Fitting a nanobody to a helical face of a Snodgrassella protein

A surface that mixes charged and oily groups poses a double problem: its partner must cover the nonpolar patches while leaving each charge either paired or in contact with water. The target here, a cytoplasmic protein from Snodgrassella, presented such a surface, with arginines, an aspartate and several aromatic rings spread along its helices. All structures and binding effects described here came from computation, not experiment.

Target sequence: MIKDPKIAEEVKDLMFKITNELNESLFKVRDCCPQDEFNAYRRVVGHIMSEMFDFLAPLFHEHPELKPKEWD

Starting nanobody, numbered sequentially along its chain: EVQLVESGGGVVQPGGSLRLSCAASGFTLSLYSMYWYRQAAGIERELIAAITSRGRTKYVDSVKGRFTISRDNSENTMYLQMNSLRAEDTGLYYCARALPFFDDIFDDDDVISWGQGTLVTVSS

Structure prediction before any mutation:
Amino acid sequence: MIKDPKIAEEVKDLMFKITNELNESLFKVRDCCPQDEFNAYRRVVGHIMSEMFDFLAPLFHEHPELKPKEWD
Amino acid sequence: EVQLVESGGGVVQPGGSLRLSCAASGFTLSLYSMYWYRQAAGIERELIAAITSRGRTKYVDSVKGRFTISRDNSENTMYLQMNSLRAEDTGLYYCARALPFFDDIFDDDDVISWGQGTLVTVSS
Repeated sequence: MIKDPKIAEEVKDLMFKITNELNESLFKVRDCCPQDEFNAYRRVVGHIMSEMFDFLAPLFHEHPELKPKEWD
Repeated sequence: EVQLVESGGGVVQPGGSLRLSCAASGFTLSLYSMYWYRQAAGIERELIAAITSRGRTKYVDSVKGRFTISRDNSENTMYLQMNSLRAEDTGLYYCARALPFFDDIFDDDDVISWGQGTLVTVSS
């Protein structure tokens, strides 16, 4: 696990930025593409998100001060 | 390591009640969609109840009004309250973790983790 709190914060900030950009991309595909294309894409994004969440949960256990309120 | 552990199964008479628990570890349950499945002998698993990260619930018609899915985020645990049990409710009950997106989508293809199951037997 990342022990340096400054580096842990940088990783957390990057992962949340990625999350926001992926969500924006998902909305575009939902609105502009056929359902089967959206379903395939949202599953890819969902897998990416699940890996990030599984990493961030122990990161926040090690660095509780970095955990946003929305995470609970 | 992600784990889902079901408990609370047992033998009960028709009309009785049981409460199943699904204890989650290795992830924050409230960030994911969580499902309950039922598998009777010789039949494929069927999704019977779901709860989303925002708390929206869905049920199949055969259990609607009798079963209630809920969760306790402080305990990282999901529940299934089963009332008015019938013989056809007999089977293995599995909890499942599903991808964390789109509260209005409930799809078997979204499941990423399974529990091992708890047996419910409804017999007189």

At the outset, the binder's CDR1 loop laid L31 against target F53 and W71, while its Y32 hydrogen-bonded to target D54 and the backbone of S50. The CDR3 loop supplied nonpolar contacts around target G46 and salt bridges to target R42, R43 and D54. Each trial made swaps in the best binder so far, called the reference, and was judged against it.

1. R97L with L99M was computed to be unfavorable, and the starting design remained the reference. In CDR3, R97 had formed a salt bridge with target D54, and L99 had rested on target R43, G46 and H47. Leucine cannot replace arginine's charge, which suggested a cause, but the variant could not be placed reliably enough to read its contacts.

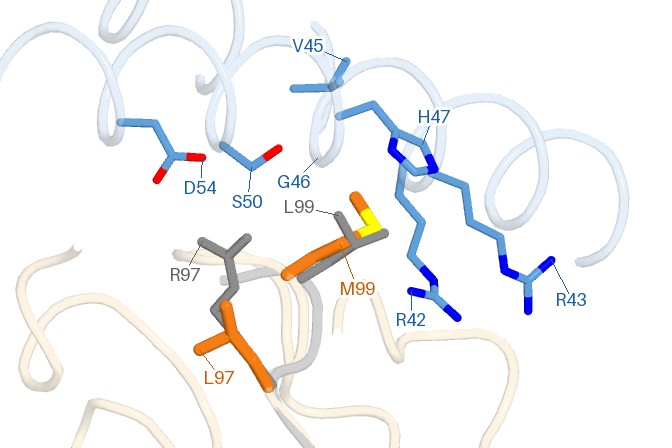
R97L and L99M, with the variant laid onto the reference pose near target R43, G46, H47 and D54, show old side chains in gray, new ones in orange and target residues in blue. Each close-up shows one of several predicted models, with close polar atoms joined by dashes; the discussion ignores those that don't recur across predictions.

2. P100E and D109E together were also computed to be unfavorable and were dropped. The binder's P100 had lain against target M49 and F53, and its D109 against target R43. The new binding geometry was uncertain. A carboxylate would plausibly suit the methionine and phenylalanine less well than proline's compact, nonpolar ring.

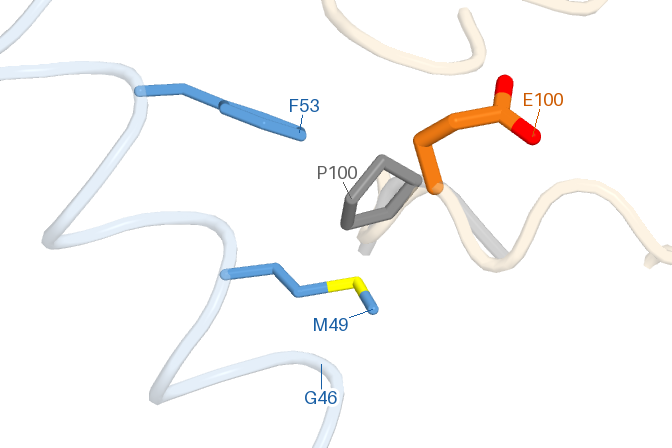
P100E is shown beside target G46, M49 and F53.

3. The CDR3 swaps F101M and F102M were computed to be roughly neutral, so the reference stood. M101 kept the phenylalanine's contact with target G46 and added target R42. M102 grazed target N23, whereas F102 had had no stable partner. Neither ring seemed essential in this pose.

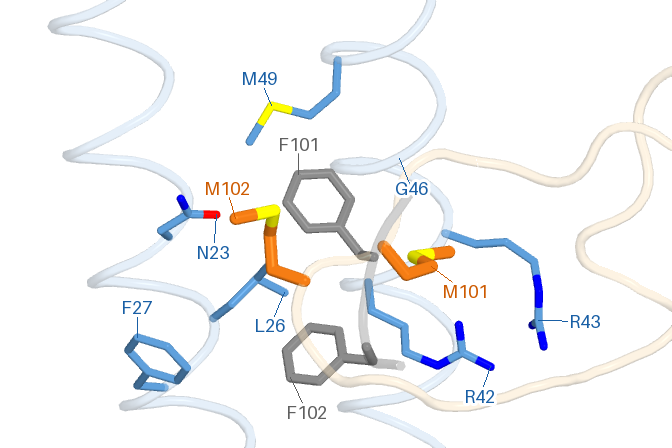
F101M and F102M appear with target N23, F27, R42 and G46.

4. Pairing L31G with I112G was computed to be unfavorable, and neither was kept. The binder's L31 had covered target F53 and W71, while I112 in CDR3 had only brushed target H47. No dependable pose emerged. Glycine removes a side chain and loosens the backbone, and either effect could have mattered at either position.

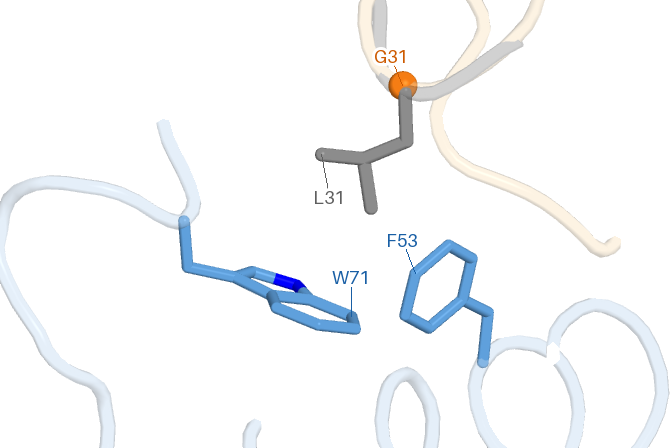
L31G is laid onto the reference pose beside target F53 and W71.

5. F101G with I112L was computed to be favorable and became the reference. G101 gave up the ring's contact with target G46 and lay lightly against target N23 and M49, while L112 skimmed target H47 and now S50. The pose shifted: binder T28 met target W71 and hydrogen-bonded to its backbone, and binder P100 reached target G46. The links from binder Y32 to target D54 and from binder D110 to target R42 were lost. Removing the ring may have let CDR3 settle differently on the helix, although the swaps were not tested separately.

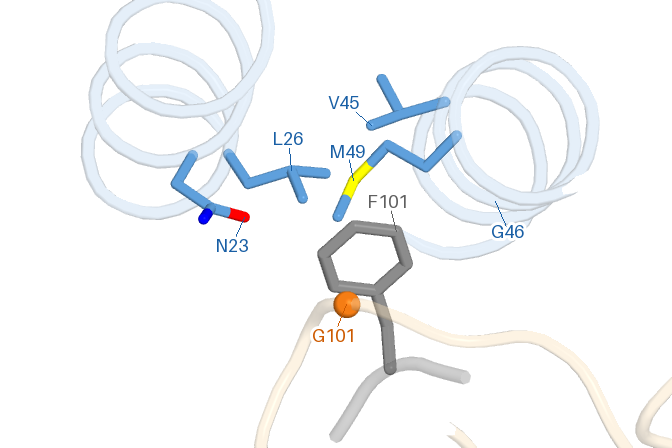
F101G is shown among target N23, L26, G46 and M49.

6. For L31A with R56I, the computed effect was strongly unfavorable, leaving the reference unchanged. R56, in CDR2, had made no lasting contact, whereas L31 had rested on target F53 and W71. Alanine was probably too short to cover those rings, but the variant gave no trustworthy pose in which to check this.

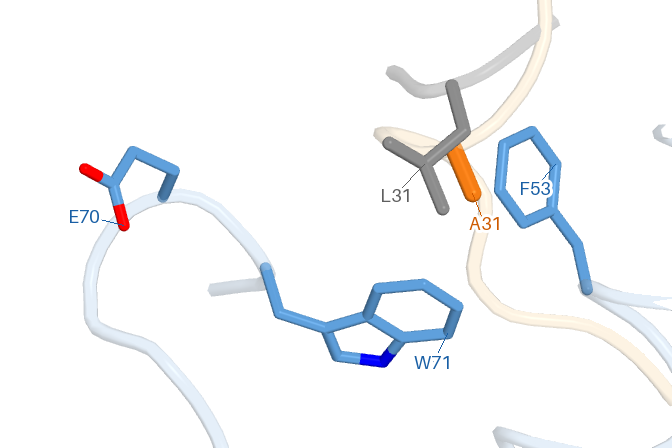
L31A appears near target F53, E70 and W71.

7. T52S in CDR2 and A98G in CDR3 were computed to be favorable, and both were carried forward. Neither position touched the target consistently before or after, so the contacts did not explain the gain.

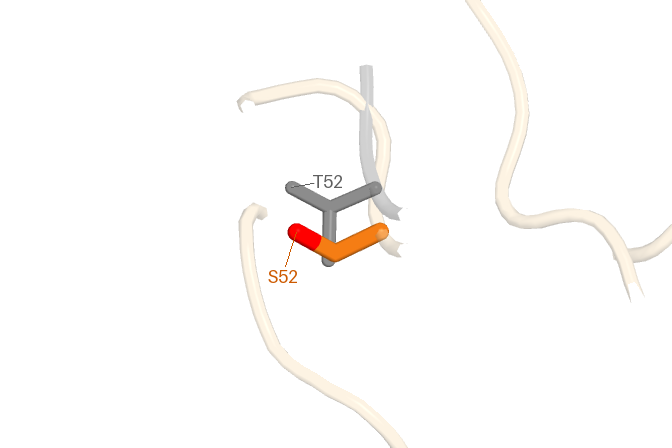
T52S is shown with no target residue close enough to draw.

8. L99N with F102M was computed to be strongly unfavorable and was discarded. L99 had spanned target R42, R43, G46 and H47, with a backbone hydrogen bond to R42; asparagine touched and hydrogen-bonded to R42 alone. By now binder F102 lay against target L26, F27, R30 and F38, and methionine kept those partners. Binder G101 gained a backbone bond to target R42, but binder F106 left target F38 and R42, and binder D108 lost its backbone bond to target R43. Losing leucine's broad nonpolar coverage seemed the likelier cause.

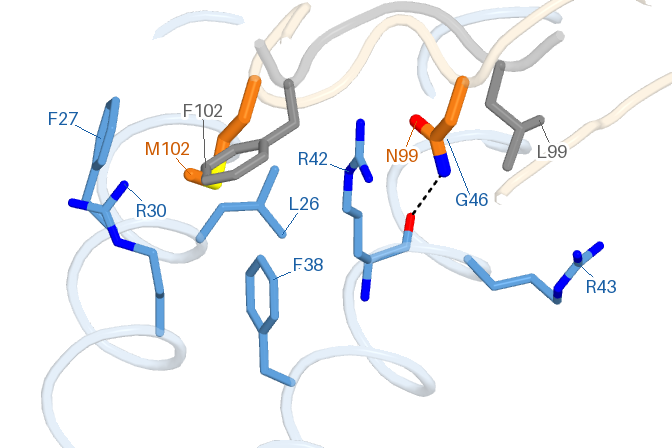
L99N and F102M are shown with target F27, F38, R42, R43 and G46.

9. The combination of L29F and F106T was computed to be favorable and replaced the reference. Position 29, in CDR1, had no steady partner in either form. T106 kept target R42 but relinquished F38. Meanwhile binder F102 reached target R42, and the backbones of binder P100 and F102 bonded to target R42 and N23, respectively. These gains may have outweighed the loss of binder T28's bond to target W71, binder R97's salt bridge to target D54 and binder D110's contact with target H47.

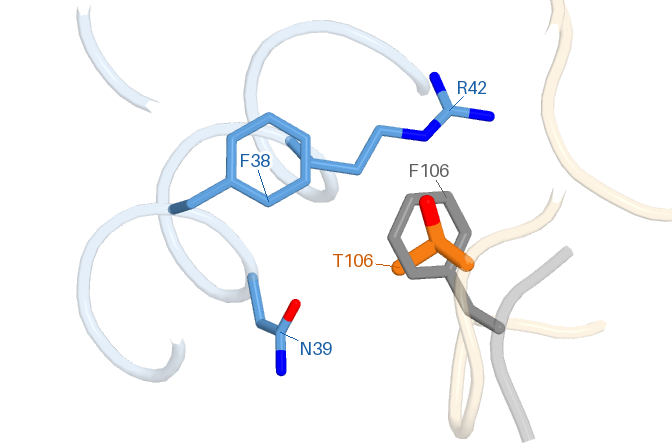
F106T appears beside target F38, N39 and R42.

10. L31G with T106F was computed to be strongly unfavorable, and the reference held. The restored phenylalanine regained target F38, but G31 lost the contacts with target F53 and W71. The backbone bonds from binder L99 to target R42 and from binder F102 to target N23 also disappeared, as did binder D109's packing against R42. Both the uncovered rings and a disturbed CDR3 could have contributed.

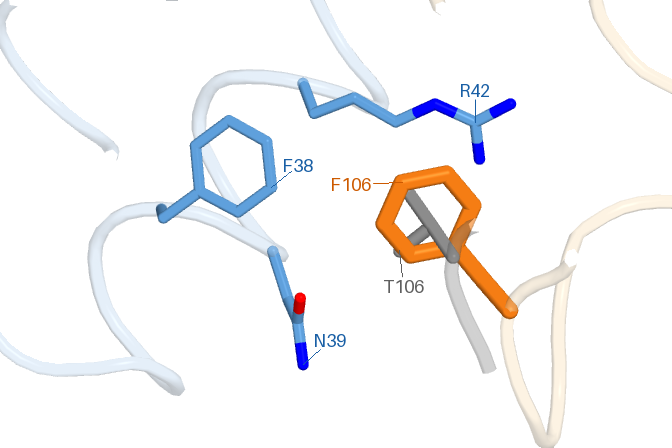
T106F is shown with target F38, N39 and R42.

11. The neighboring CDR1 swaps L31T and Y32H were computed to be highly unfavorable and were not retained. T31 still reached target F53 but no longer W71. Y32 had by then been leaning on target F53, whereas histidine merely grazed target S50. Binder P100 also left target G46. A restored salt bridge from binder R97 to target D54 and a backbone bond from binder G101 to target R42 apparently could not offset the thinner packing.

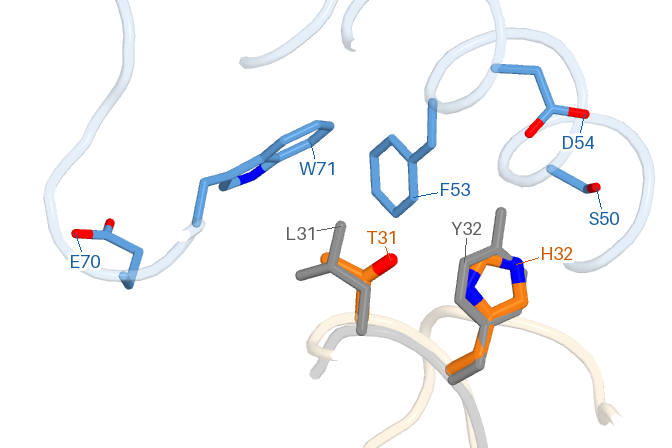
L31T and Y32H appear near target S50, F53, D54 and W71.

12. S30T with D109M was computed to be unfavorable, so both were set aside. In CDR1, T30 settled against target W71, where serine had only skirted target E70 and D72. In CDR3, M109 lost aspartate's packing and salt bridge with target R42 and found no substitute. Backbone bonds from binder F102 to target N23 and from binder D108 to target R43 went too, suggesting that the charge pair had helped position the loop.

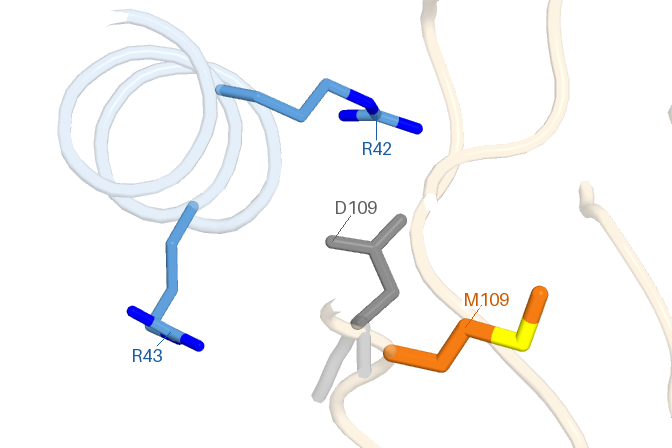
D109M is shown beside target R42 and R43.

13. Introducing L31Y and T106W was computed to be strongly unfavorable, and the reference stayed. Despite its size, Y31 contacted target F53 without retaining W71. W106 made only glancing contact with target R42, on which threonine had rested, and binder F102 lost that arginine as well. The larger, rigid rings presumably fitted these positions poorly.

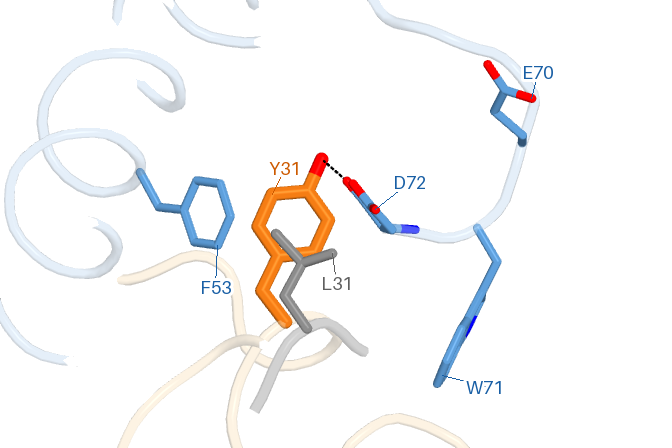
L31Y appears with target F53, E70, W71 and D72.

14. T28G with L99W was likewise computed to be strongly unfavorable and was rejected. Binder T28 had touched target W71, and L99 had fitted against target R42, R43, G46 and H47. The variant's placement was unresolved. A glycine such as target G46 leaves a shallow hollow on a helix, which might accommodate leucine but not tryptophan; the missing threonine may have added to the cost.

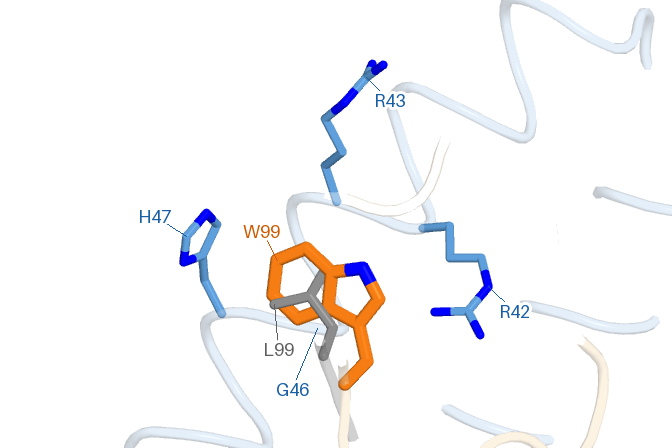
L99W is shown against target R42, R43, G46 and H47.

15. T28I and F102W were computed to be favorable, giving a new reference. I28 kept target W71 and added A57. W102 retained the contacts with target L26, F27, R30, F38 and R42, though the backbone bond to target N23 was lost. Binder S30 now bonded to the backbone of target W71, and binder Y32 and R97 regained their hydrogen bond and salt bridge to target D54. Isoleucine's nonpolar surface and tryptophan's broad ring, well suited to aromatic and arginine neighbors, could each have helped.

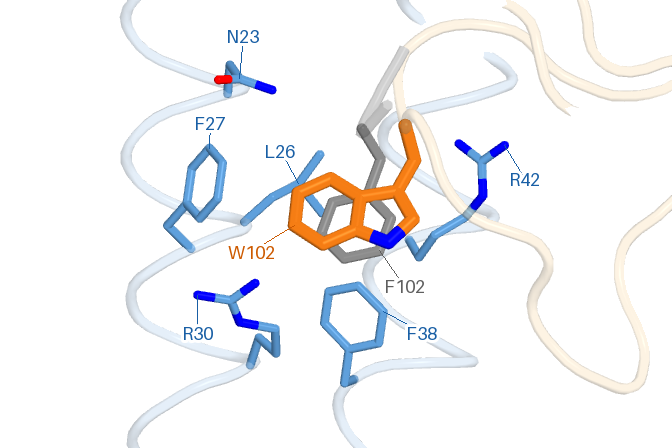
F102W appears among target L26, F27, R30, F38 and R42.

16. G101Y with D108E was computed to be strongly unfavorable and was not adopted. G101 had lightly touched target N23, L26, R42 and M49; tyrosine pressed on target R42 and G46. E108 lost the backbone bond that aspartate had made to target R43. Target R42 also lost its bonds to the backbones of binder L99 and P100 and its packing with binder D109, although binder I28 gained target F60. Bulk at position 101 may have displaced the loop from the arginine.

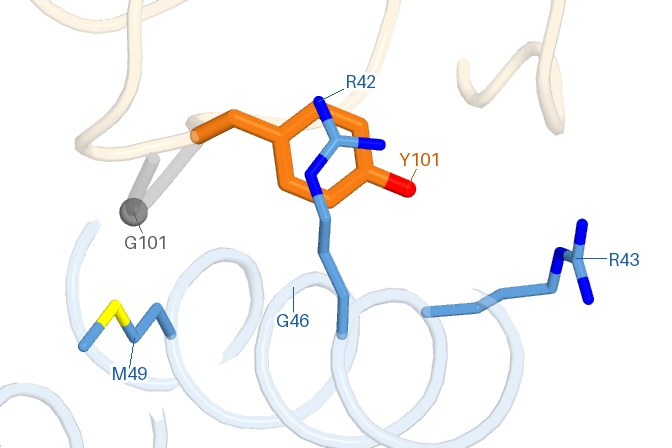
G101Y is shown near target R42, R43, G46 and M49.

The best design was the reference established in trial 15, carrying T28I, L29F, T52S, A98G, F101G, F102W, F106T and I112L. It was computed to be far more favorable than the start, and its interface was predicted with confidence.

Final sequence: EVQLVESGGGVVQPGGSLRLSCAASGFIFSLYSMYWYRQAAGIERELIAAISSRGRTKYVDSVKGRFTISRDNSENTMYLQMNSLRAEDTGLYYCARGLPGWDDITDDDDVLSWGQGTLVTVSS

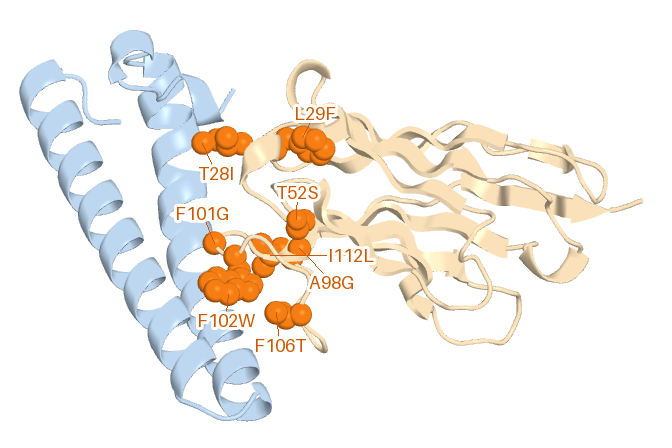
The whole final complex shows the target in pale blue and the binder in pale orange, with side chains that differ from the start as orange spheres.

The predictions favored a binder that covered the target's nonpolar patches with closely fitted side chains, although paired swaps left each position's share an inference. In CDR1, this meant leucine at 31 against target F53 and W71, and isoleucine at 28 against target A57 and W71. In CDR3, it meant leucine at 99 over target G46, proline at 100 beside target M49 and F53, and a broad aromatic residue at 102 on the patch around target F27 and F38.

The favored polar contacts paired binder Y32 and R97 with target D54, and placed the binder's acidic stretch from D108 to D110 along target R42, R43 and H47. Small residues at binder positions 101 and 106 accompanied a loop whose backbone hydrogen-bonded to target R42. The predictions disfavored designs that shrank or enlarged binder L31, replaced L99, put a charge at 100, removed the charge at 109, or returned a bulky ring to 101 once the pose had shifted.